# Reshaping a minibinder against DndE

Our target was the DNA sulfur modification protein DndE, from Archaea.

Target sequence: MTNEINRVRIDESVSYKLRNLGKATGMTPNYIARIGLTYSLGEQQPPSMEEYDTGGKEFNRYTLLGEHDALYIALVKKRMINEGYDPETQLEDYFLAHLNRGIETLSGRISDLTDLYDIMPSELKVESEATTEA

Starting binder sequence: SEDEEYERFKKKVEKSKEKNMKEDGPFEVVEEQIKKEKKGDDDDDEDDEEDKRFKRALRTVANILISYLLLKILDKELEESKRKRQQ

Structure prediction before any mutation:
Amino acid sequence: MTNEINRVRIDESVSYKLRNLGKATGMTPNYIARIGLTYSLGEQQPPSMEEYDTGGKEFNRYTLLGEHDALYIALVKKRMINEGYDPETQLEDYFLAHLNRGIETLSGRISDLTDLYDIMPSELKVESEATTEA
Amino acid sequence: SEDEEYERFKKKVEKSKEKNMKEDGPFEVVEEQIKKEKKGDDDDDEDDEEDKRFKRALRTVANILISYLLLKILDKELEESKRKRQQ
């Protein structure tokens, strides 16, 4: 029954995928995890609350979320209320479900730095001068 | 207010995009590293300054990506909030 996020521990299998993503991209685990969490919070379908264990890597709230940590918590809580979860008793489990799902999604889509561009929003992609030739 | 915080955040993110999408910016530094790795000709003379430059560029790209993903979520939240309040 915790309504705070201070330290969290991700799934053992997901932790292995996170390590491989770090090797493949050169990004630190904290940034990969933050991208994954943010991506998961943008998905309409909620993650499964019961798929993930806590046998893997531990994260500190500050190093995981950075300067926008309060924003992440507010977004998570608002989504929980909309979906019928209780932020007073289920915050950590719900937060971890999104975090684990996010890293898992990145692992399925990214093999190297080239694939990073495949997940970028269109606003970040270079204007397509190449399409004028086709 | 929340509307003012959102607009300030959006303005910051858009300015960061403009600054960093120019020539010789962090996105091009990352692109150059991708080409080196695909070439497979690693000379093992890792330049400490080039590695630092790559790591900074990669961090900048990651932060901009995160910022745009957050904006997308906030846009949805603001749009839904306005719709519900007009009822």

Every structure and every effect on binding here came from computation, not from experiment.

## 1. Positions 62 and 70

Following A to F at position 62 and L to H at position 70, the complex showed severely impaired predicted binding. The binder's small A62 had rested against target Y31, and its L70 against target T38, L71 and Y72. The variant could not be placed reliably, so we could only suspect crowding at 62 or a polar ring ill suited to a greasy site at 70. The starting design remained the parent, the best design so far.

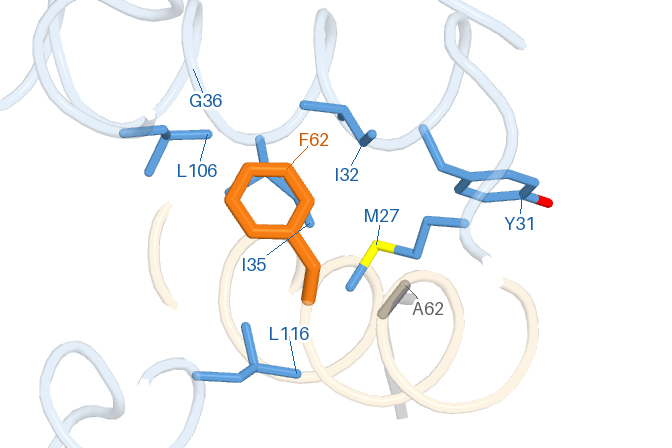
A to F at position 62, overlaid on the parent's pose, with the old side chain gray, the new one orange, and target residues including M27, Y31 and I35 blue. In every panel, a dashed line is a polar contact in that particular model; some don't hold up in repeat predictions, and the text doesn't count them.

## 2. Positions 31, 65 and 73

E to R at position 31, L to I at position 65 and I to M at position 73 made predicted binding far weaker. On the target, residue 31 traded Y117 for a hydrogen bond to S128, residue 65 lost I35 and L124, and residue 73 added T38. Binder K17 and F27 also lost hydrogen bonds. Isoleucine branches nearer the backbone than leucine and may have fitted poorly, though its effect was not isolated. The parent stayed.

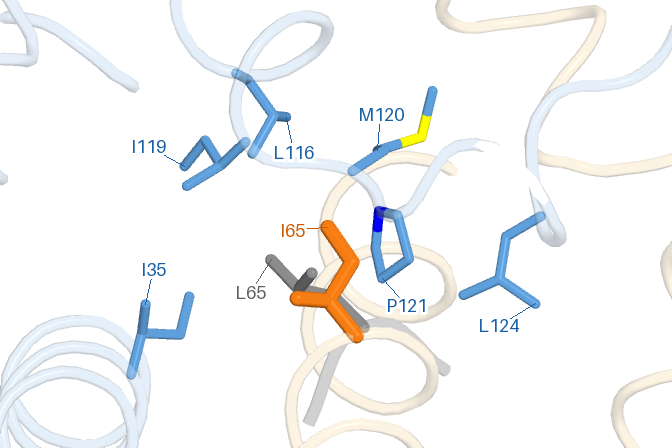
L to I at position 65, with target I35, M120, P121 and L124.

## 3. Positions 50 and 51

The summary for E to D at position 50 and D to Y at position 51 was a predicted improvement. Neither position touched the target steadily, before or after. Nearby, binder K55 gained a hydrogen bond to the backbone of target G26, perhaps through a small shift of the third helix, but direct contacts offered no explanation. Both substitutions were carried forward.

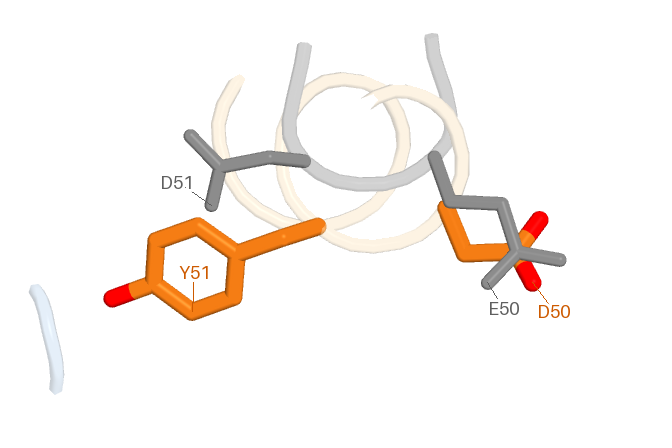
E to D at position 50 and D to Y at position 51, with no target residue near enough to draw.

## 4. Positions 9, 65 and 73

The variant with F to H at position 9, L to M at position 65 and I to Y at position 73 was predicted to bind far worse. In the parent, F9 had met target H68, L65 had covered target I35, M120 and L124, and I73 had nestled among target T38, L41, G42 and L75. Tyrosine may have been too bulky for that last site, but no trustworthy model of the complex emerged to support this. All three were dropped.

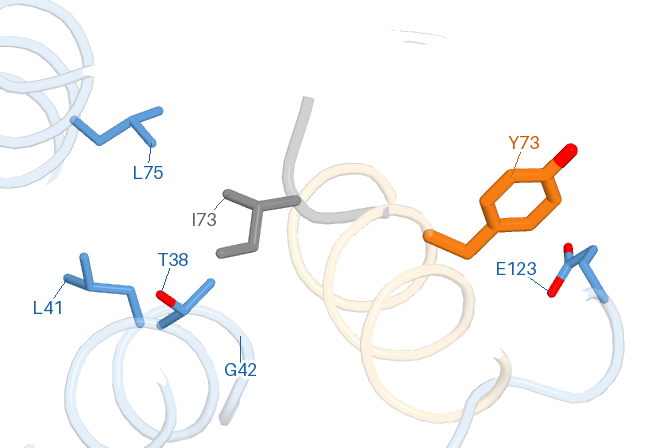
I to Y at position 73, overlaid on the parent's pose, with target T38, L41, G42 and L75.

## 5. Positions 37 and 61

The binder carrying E to I at position 37 and V to A at position 61 gained predicted affinity. Residue 37 only grazed target L113 in either form, and residue 61 gave up a faint touch on target M120. Meanwhile, target E123 lost its backbone hydrogen bond with binder K17 and formed a bond with binder Y68. These modest changes left the gain unexplained. This variant became the parent.

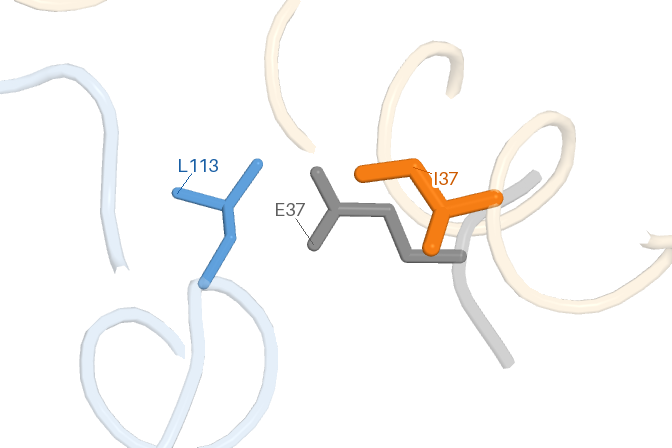
E to I at position 37, beside target L113.

## 6. Positions 9 and 12

With F to Y at position 9 and K to E at position 12 in place, modelled binding was far worse than the parent's. The tyrosine kept target H68 and added L71, so the ring looked comfortable. At 12, however, a positive side chain that had brushed target E67 became a negative one close to it. Repulsion seemed the likelier cause, and the pair was discarded.

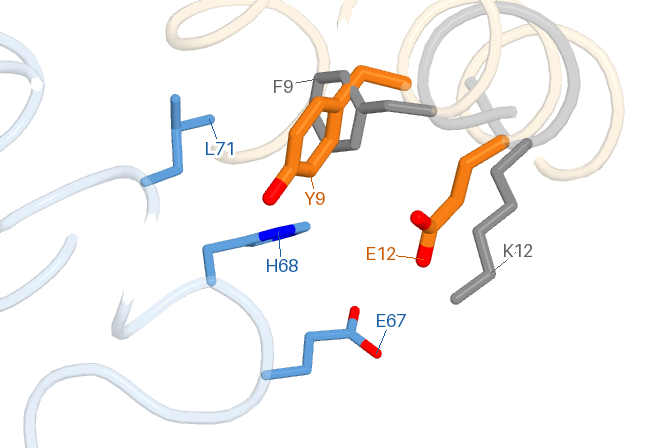
F to Y at position 9 and K to E at position 12, with target E67, H68 and L71.

## 7. Positions 54 and 59

Following F to M at position 54 and R to L at position 59, computed binding was greatly impaired. Leucine still lay against target Y31, as arginine had. Methionine, though, lost the phenylalanine's hold on target L113, as did binder Q33, and binder K55 lost its hydrogen bond to target G26. Replacing a rigid ring with a flexible chain may have loosened this region. Neither substitution was kept.

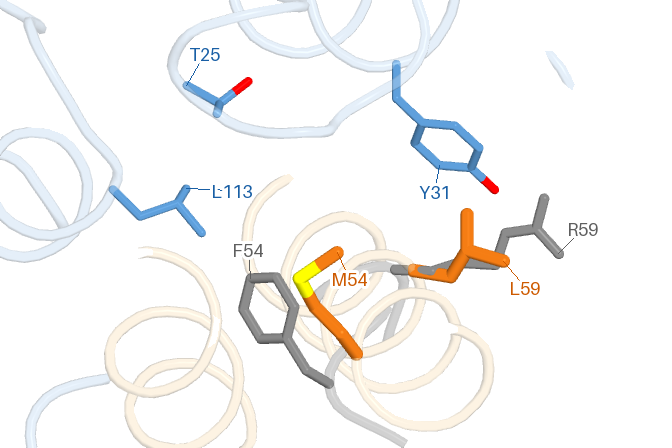
F to M at position 54 and R to L at position 59, with target T25, Y31 and L113.

## 8. Positions 5, 6 and 17

E to L at position 5, Y to F at position 6 and K to F at position 17 made predicted binding stronger. Residue 5 stayed off the interface, and residue 17 stayed against target L124. The striking change was at 6: tyrosine had made no lasting contact, whereas phenylalanine settled onto target L71, A74 and K78.

Binder F9 also moved from target H68 to A70 and L71, and binder E2 formed a salt bridge with target K78. Removing the hydroxyl plausibly let the first helix lie against this largely nonpolar surface, although the credit belonged to the three substitutions together. All entered the parent.

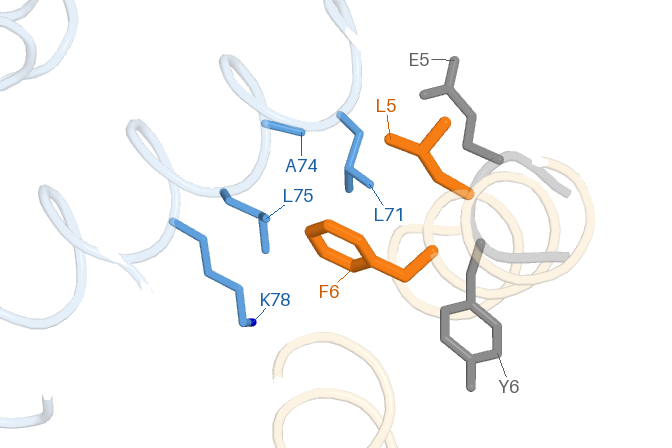
Y to F at position 6 and E to L at position 5, with the old binder overlaid on the new pose near target L71, A74, L75 and K78.

## 9. Positions 9 and 63

For F to Y at position 9 and N to D at position 63, the predicted verdict was a neutral change. Tyrosine held target A70 and L71 but let go of A74. Aspartate preserved the asparagine's packing and hydrogen bond with target Y31, which may have mattered more than its unfavorable nearness to acidic target E67. The parent was retained.

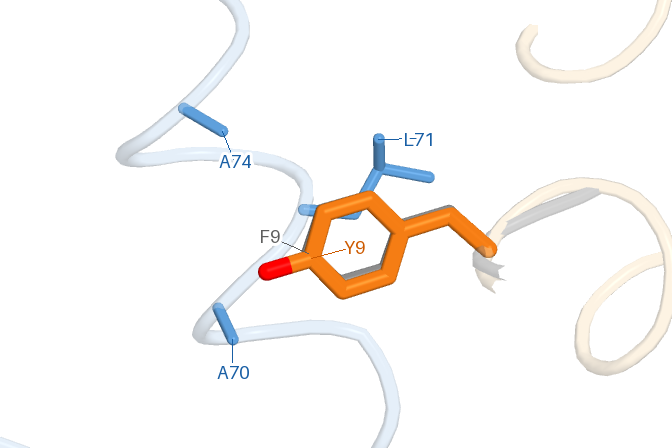
F to Y at position 9, with target A70, L71 and A74.

## 10. Positions 59 and 69

The variant with R to F at position 59 and L to Y at position 69 was expected to bind worse. Residue 59 still leaned on target Y31. Residue 69 left target T38 and Y39 for P121, and binder A61 lost target M120. The larger tyrosine probably did not fit where leucine had sat. The pair was set aside.

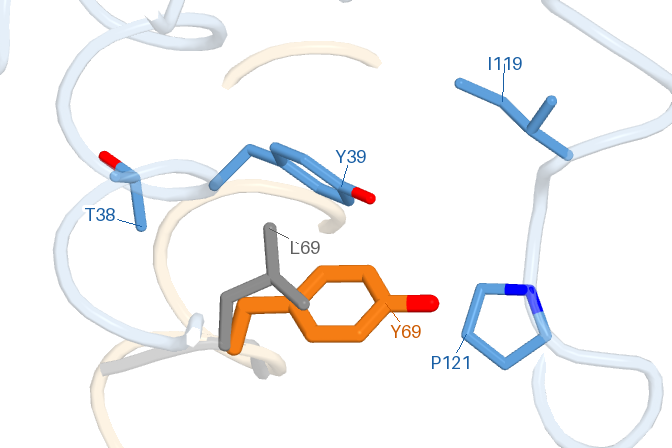
L to Y at position 69, with target T38, Y39, I119 and P121.

## 11. Positions 2 and 9

The binder with E to D at position 2 and F to Y at position 9 roughly kept its predicted affinity. The shorter acid still formed the salt bridge with target K78, suggesting that length mattered little here. Tyrosine again touched target A70 and L71 without A74, while binder F6 added target L75. The parent did not change.

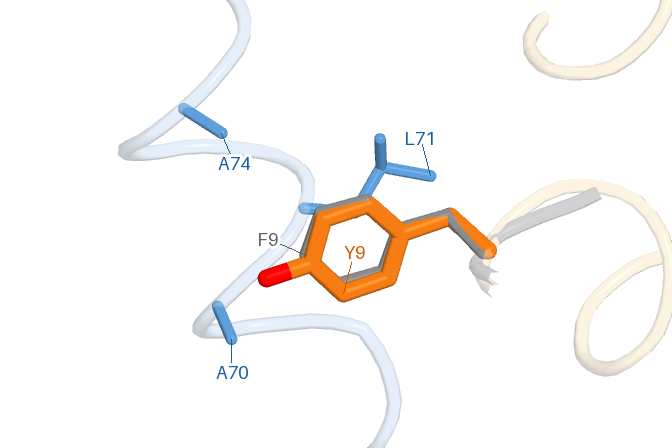
F to Y at position 9, beside target A70, L71 and A74.

## 12. Positions 27 and 59

With F to W at position 27 and R to N at position 59 in place, the target was predicted to be engaged about as well as by the parent. Tryptophan kept target M120, L124 and K125, and exchanged packing against Y117 for a hydrogen bond to the L124 backbone, possibly an even trade. Asparagine maintained the contact with target Y31. Neither went forward.

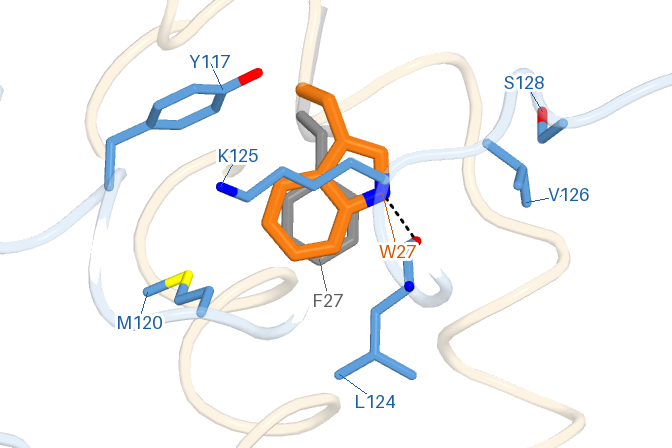
F to W at position 27, with target Y117, M120, L124 and K125.

## 13. Positions 16 and 77

Following S to K at position 16 and E to F at position 77, the complex showed essentially unchanged computed binding. Lysine replaced the serine's hydrogen bond to target E67 with a salt bridge, and phenylalanine kept target K78 while reaching L75. Those gains may have been offset, since binder F9 lost target A74 and binder N63 lost its hydrogen bond to target Y31. The parent stood.

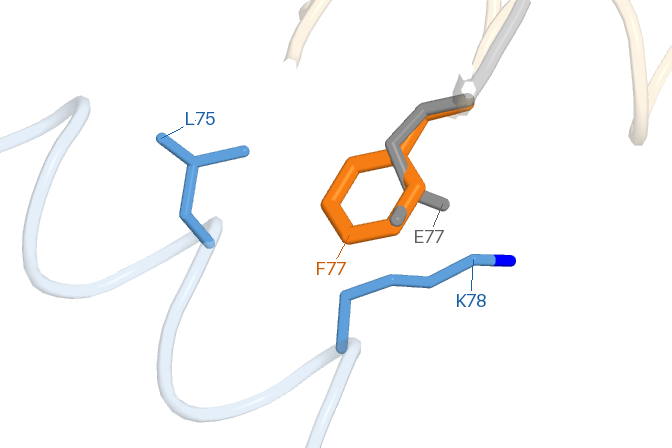
E to F at position 77, with target L75 and K78.

## 14. Positions 30, 50 and 61

V to I at position 30, D to E at position 50 and A to V at position 61 made predicted binding little different. Isoleucine added target Y117 to L113, residue 50 still had no lasting contact, and residue 61 touched target M120 either way. The last two substitutions restored starting residues, hinting that binder D50 and A61 were not essential to the earlier gains. The parent nevertheless remained as it was.

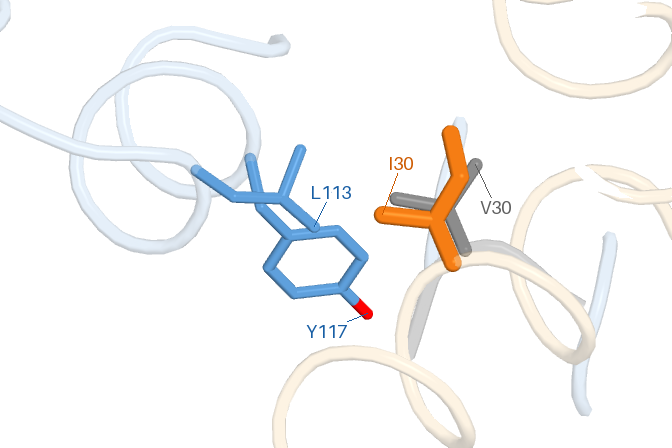
V to I at position 30, with target L113 and Y117.

## 15. Positions 16 and 65

In summary, S to R at position 16 and L to F at position 65 amounted to a neutral change in predicted binding. Arginine formed a salt bridge with target E67, and phenylalanine kept target I35 while spreading onto I119, M120 and P121. But binder A61 lost target M120 and binder A62 lost target Y31, so the ring may have gained ground at its neighbors' expense. Neither substitution was adopted.

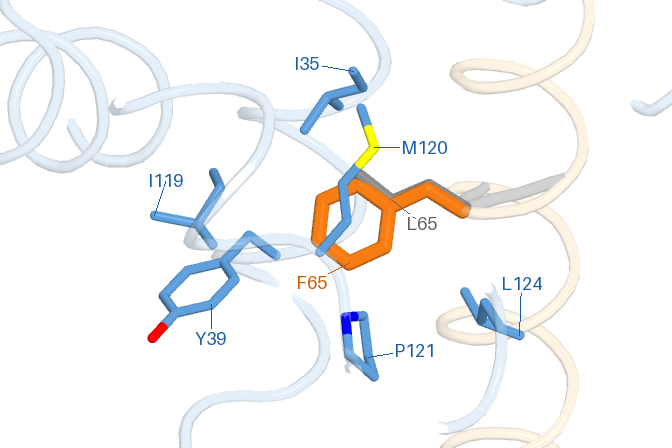
L to F at position 65, with target I35, I119, M120 and P121.

## 16. Positions 30 and 73

The variant with V to L at position 30 and I to L at position 73 was predicted to bind about as well as the parent. Residue 30 moved from target L113 to Y117, and residue 73 kept target L41 and L75 but lost G42. Both sites apparently accepted an aliphatic side chain of a different shape. Again, the parent stayed.

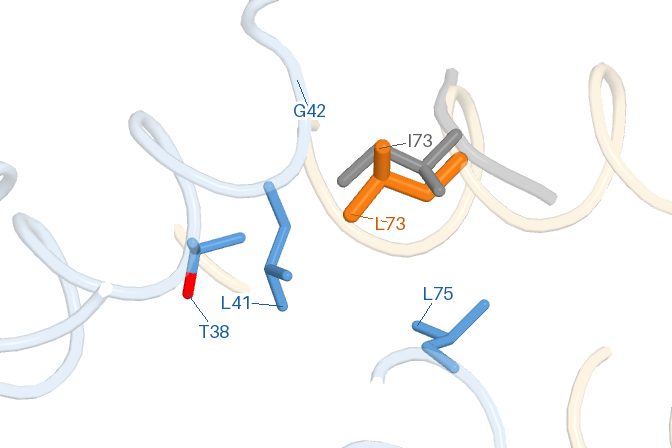
I to L at position 73, with target T38, L41, G42 and L75.

## 17. Positions 58, 59 and 67

The binder bearing L to H at position 58, R to E at position 59 and S to E at position 67 lost predicted affinity. Leucine had sat against target G26 and M27, whereas histidine merely skimmed the surface. Residue 59 kept target Y31. The binder's new E67 hydrogen-bonded to target H68 but lay near the target's own E67. Lost packing, repulsion or both could have been responsible, and all three substitutions were dropped.

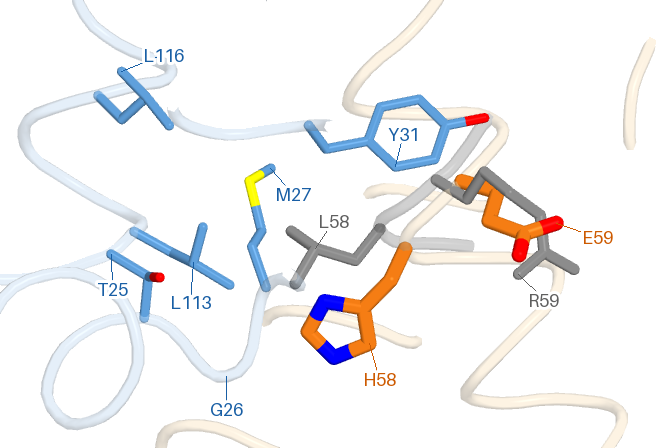
L to H at position 58 and R to E at position 59, with target G26, M27, Y31 and L113.

## 18. Positions 6 and 58

With F to I at position 6 and L to Y at position 58 in place, the target was engaged less well in the model than by the parent. Isoleucine lost the ring's contacts with target L71, A74 and K78, perhaps for lack of reach. Tyrosine kept target M27 but lost G26, whose hydrogen bond with binder K55 also disappeared. Either substitution could have done the damage, and neither was kept.

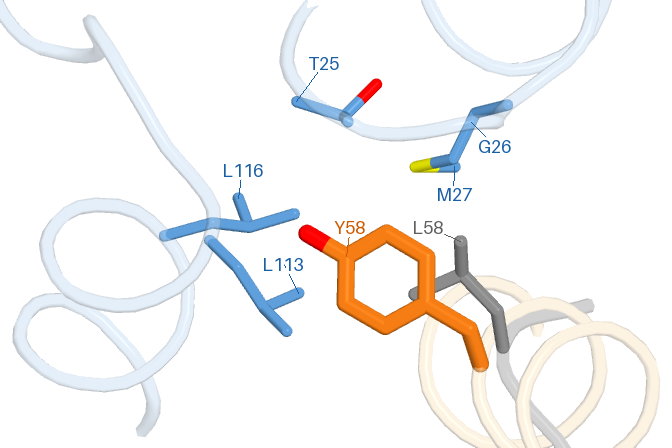
L to Y at position 58, with target T25, G26, M27 and L113.

## 19. Positions 16 and 77

Following S to G at position 16 and E to D at position 77, predicted binding was badly impaired. Glycine, which tends to destabilize helices, lost the hydrogen bond to target E67, and the shorter aspartate scarcely reached target K78. Binder E2 and F6 lost target K78 as well, suggesting that the disturbance spread along the first helix. The parent was kept.

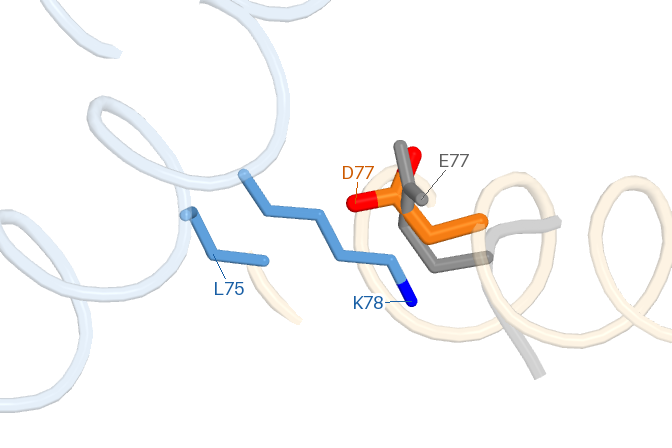
E to D at position 77, with target L75 and K78.

## What the predictions favored

The best design came from step 8 and was predicted to bind far better than the start. It combined the substitutions of steps 3, 5 and 8, giving the binder L5, F6, F17, I37, D50, Y51 and A61.

Final binder sequence: SEDELFERFKKKVEKSFEKNMKEDGPFEVVEEQIKKIKKGDDDDDEDDEDYKRFKRALRTAANILISYLLLKILDKELEESKRKRQQ

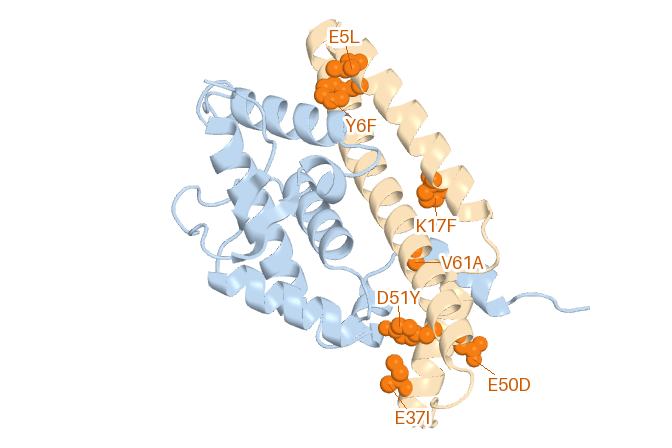
The whole final complex, with the target pale blue, the binder pale orange, and side chains that differ from the start as orange spheres.

So what did this target want? Because substitutions always came in groups, the lessons for single positions were inferences. The predictions favored a nonpolar face on the binder's third helix: L58 on target G26 and M27, a small A62 on target Y31, and L65, I66, L69, L70 and I73 across target I35, T38, L41, L71 and L75. Phenylalanine at 65 and leucine at 73 were tolerated.

Around that core, they favored aromatic rings: binder F6 and F9 near target L71, F27 near target M120 and L124, and F54 on target L113. Tyrosine also served at 9, and tryptophan at 27. The polar edges suited an acid at binder position 2, facing target K78, and serine or a basic residue at 16, facing target E67.

The changes to avoid were those seen in variants with poorer predicted binding: rings at binder positions 58, 62, 69, 70 or 73, loss of the ring at 6 or 54, and glycine at 16 together with aspartate at 77. New acids near target E67 also looked risky at binder positions 12 and 67, although one was tolerated at 63, where the hydrogen bond to target Y31 survived.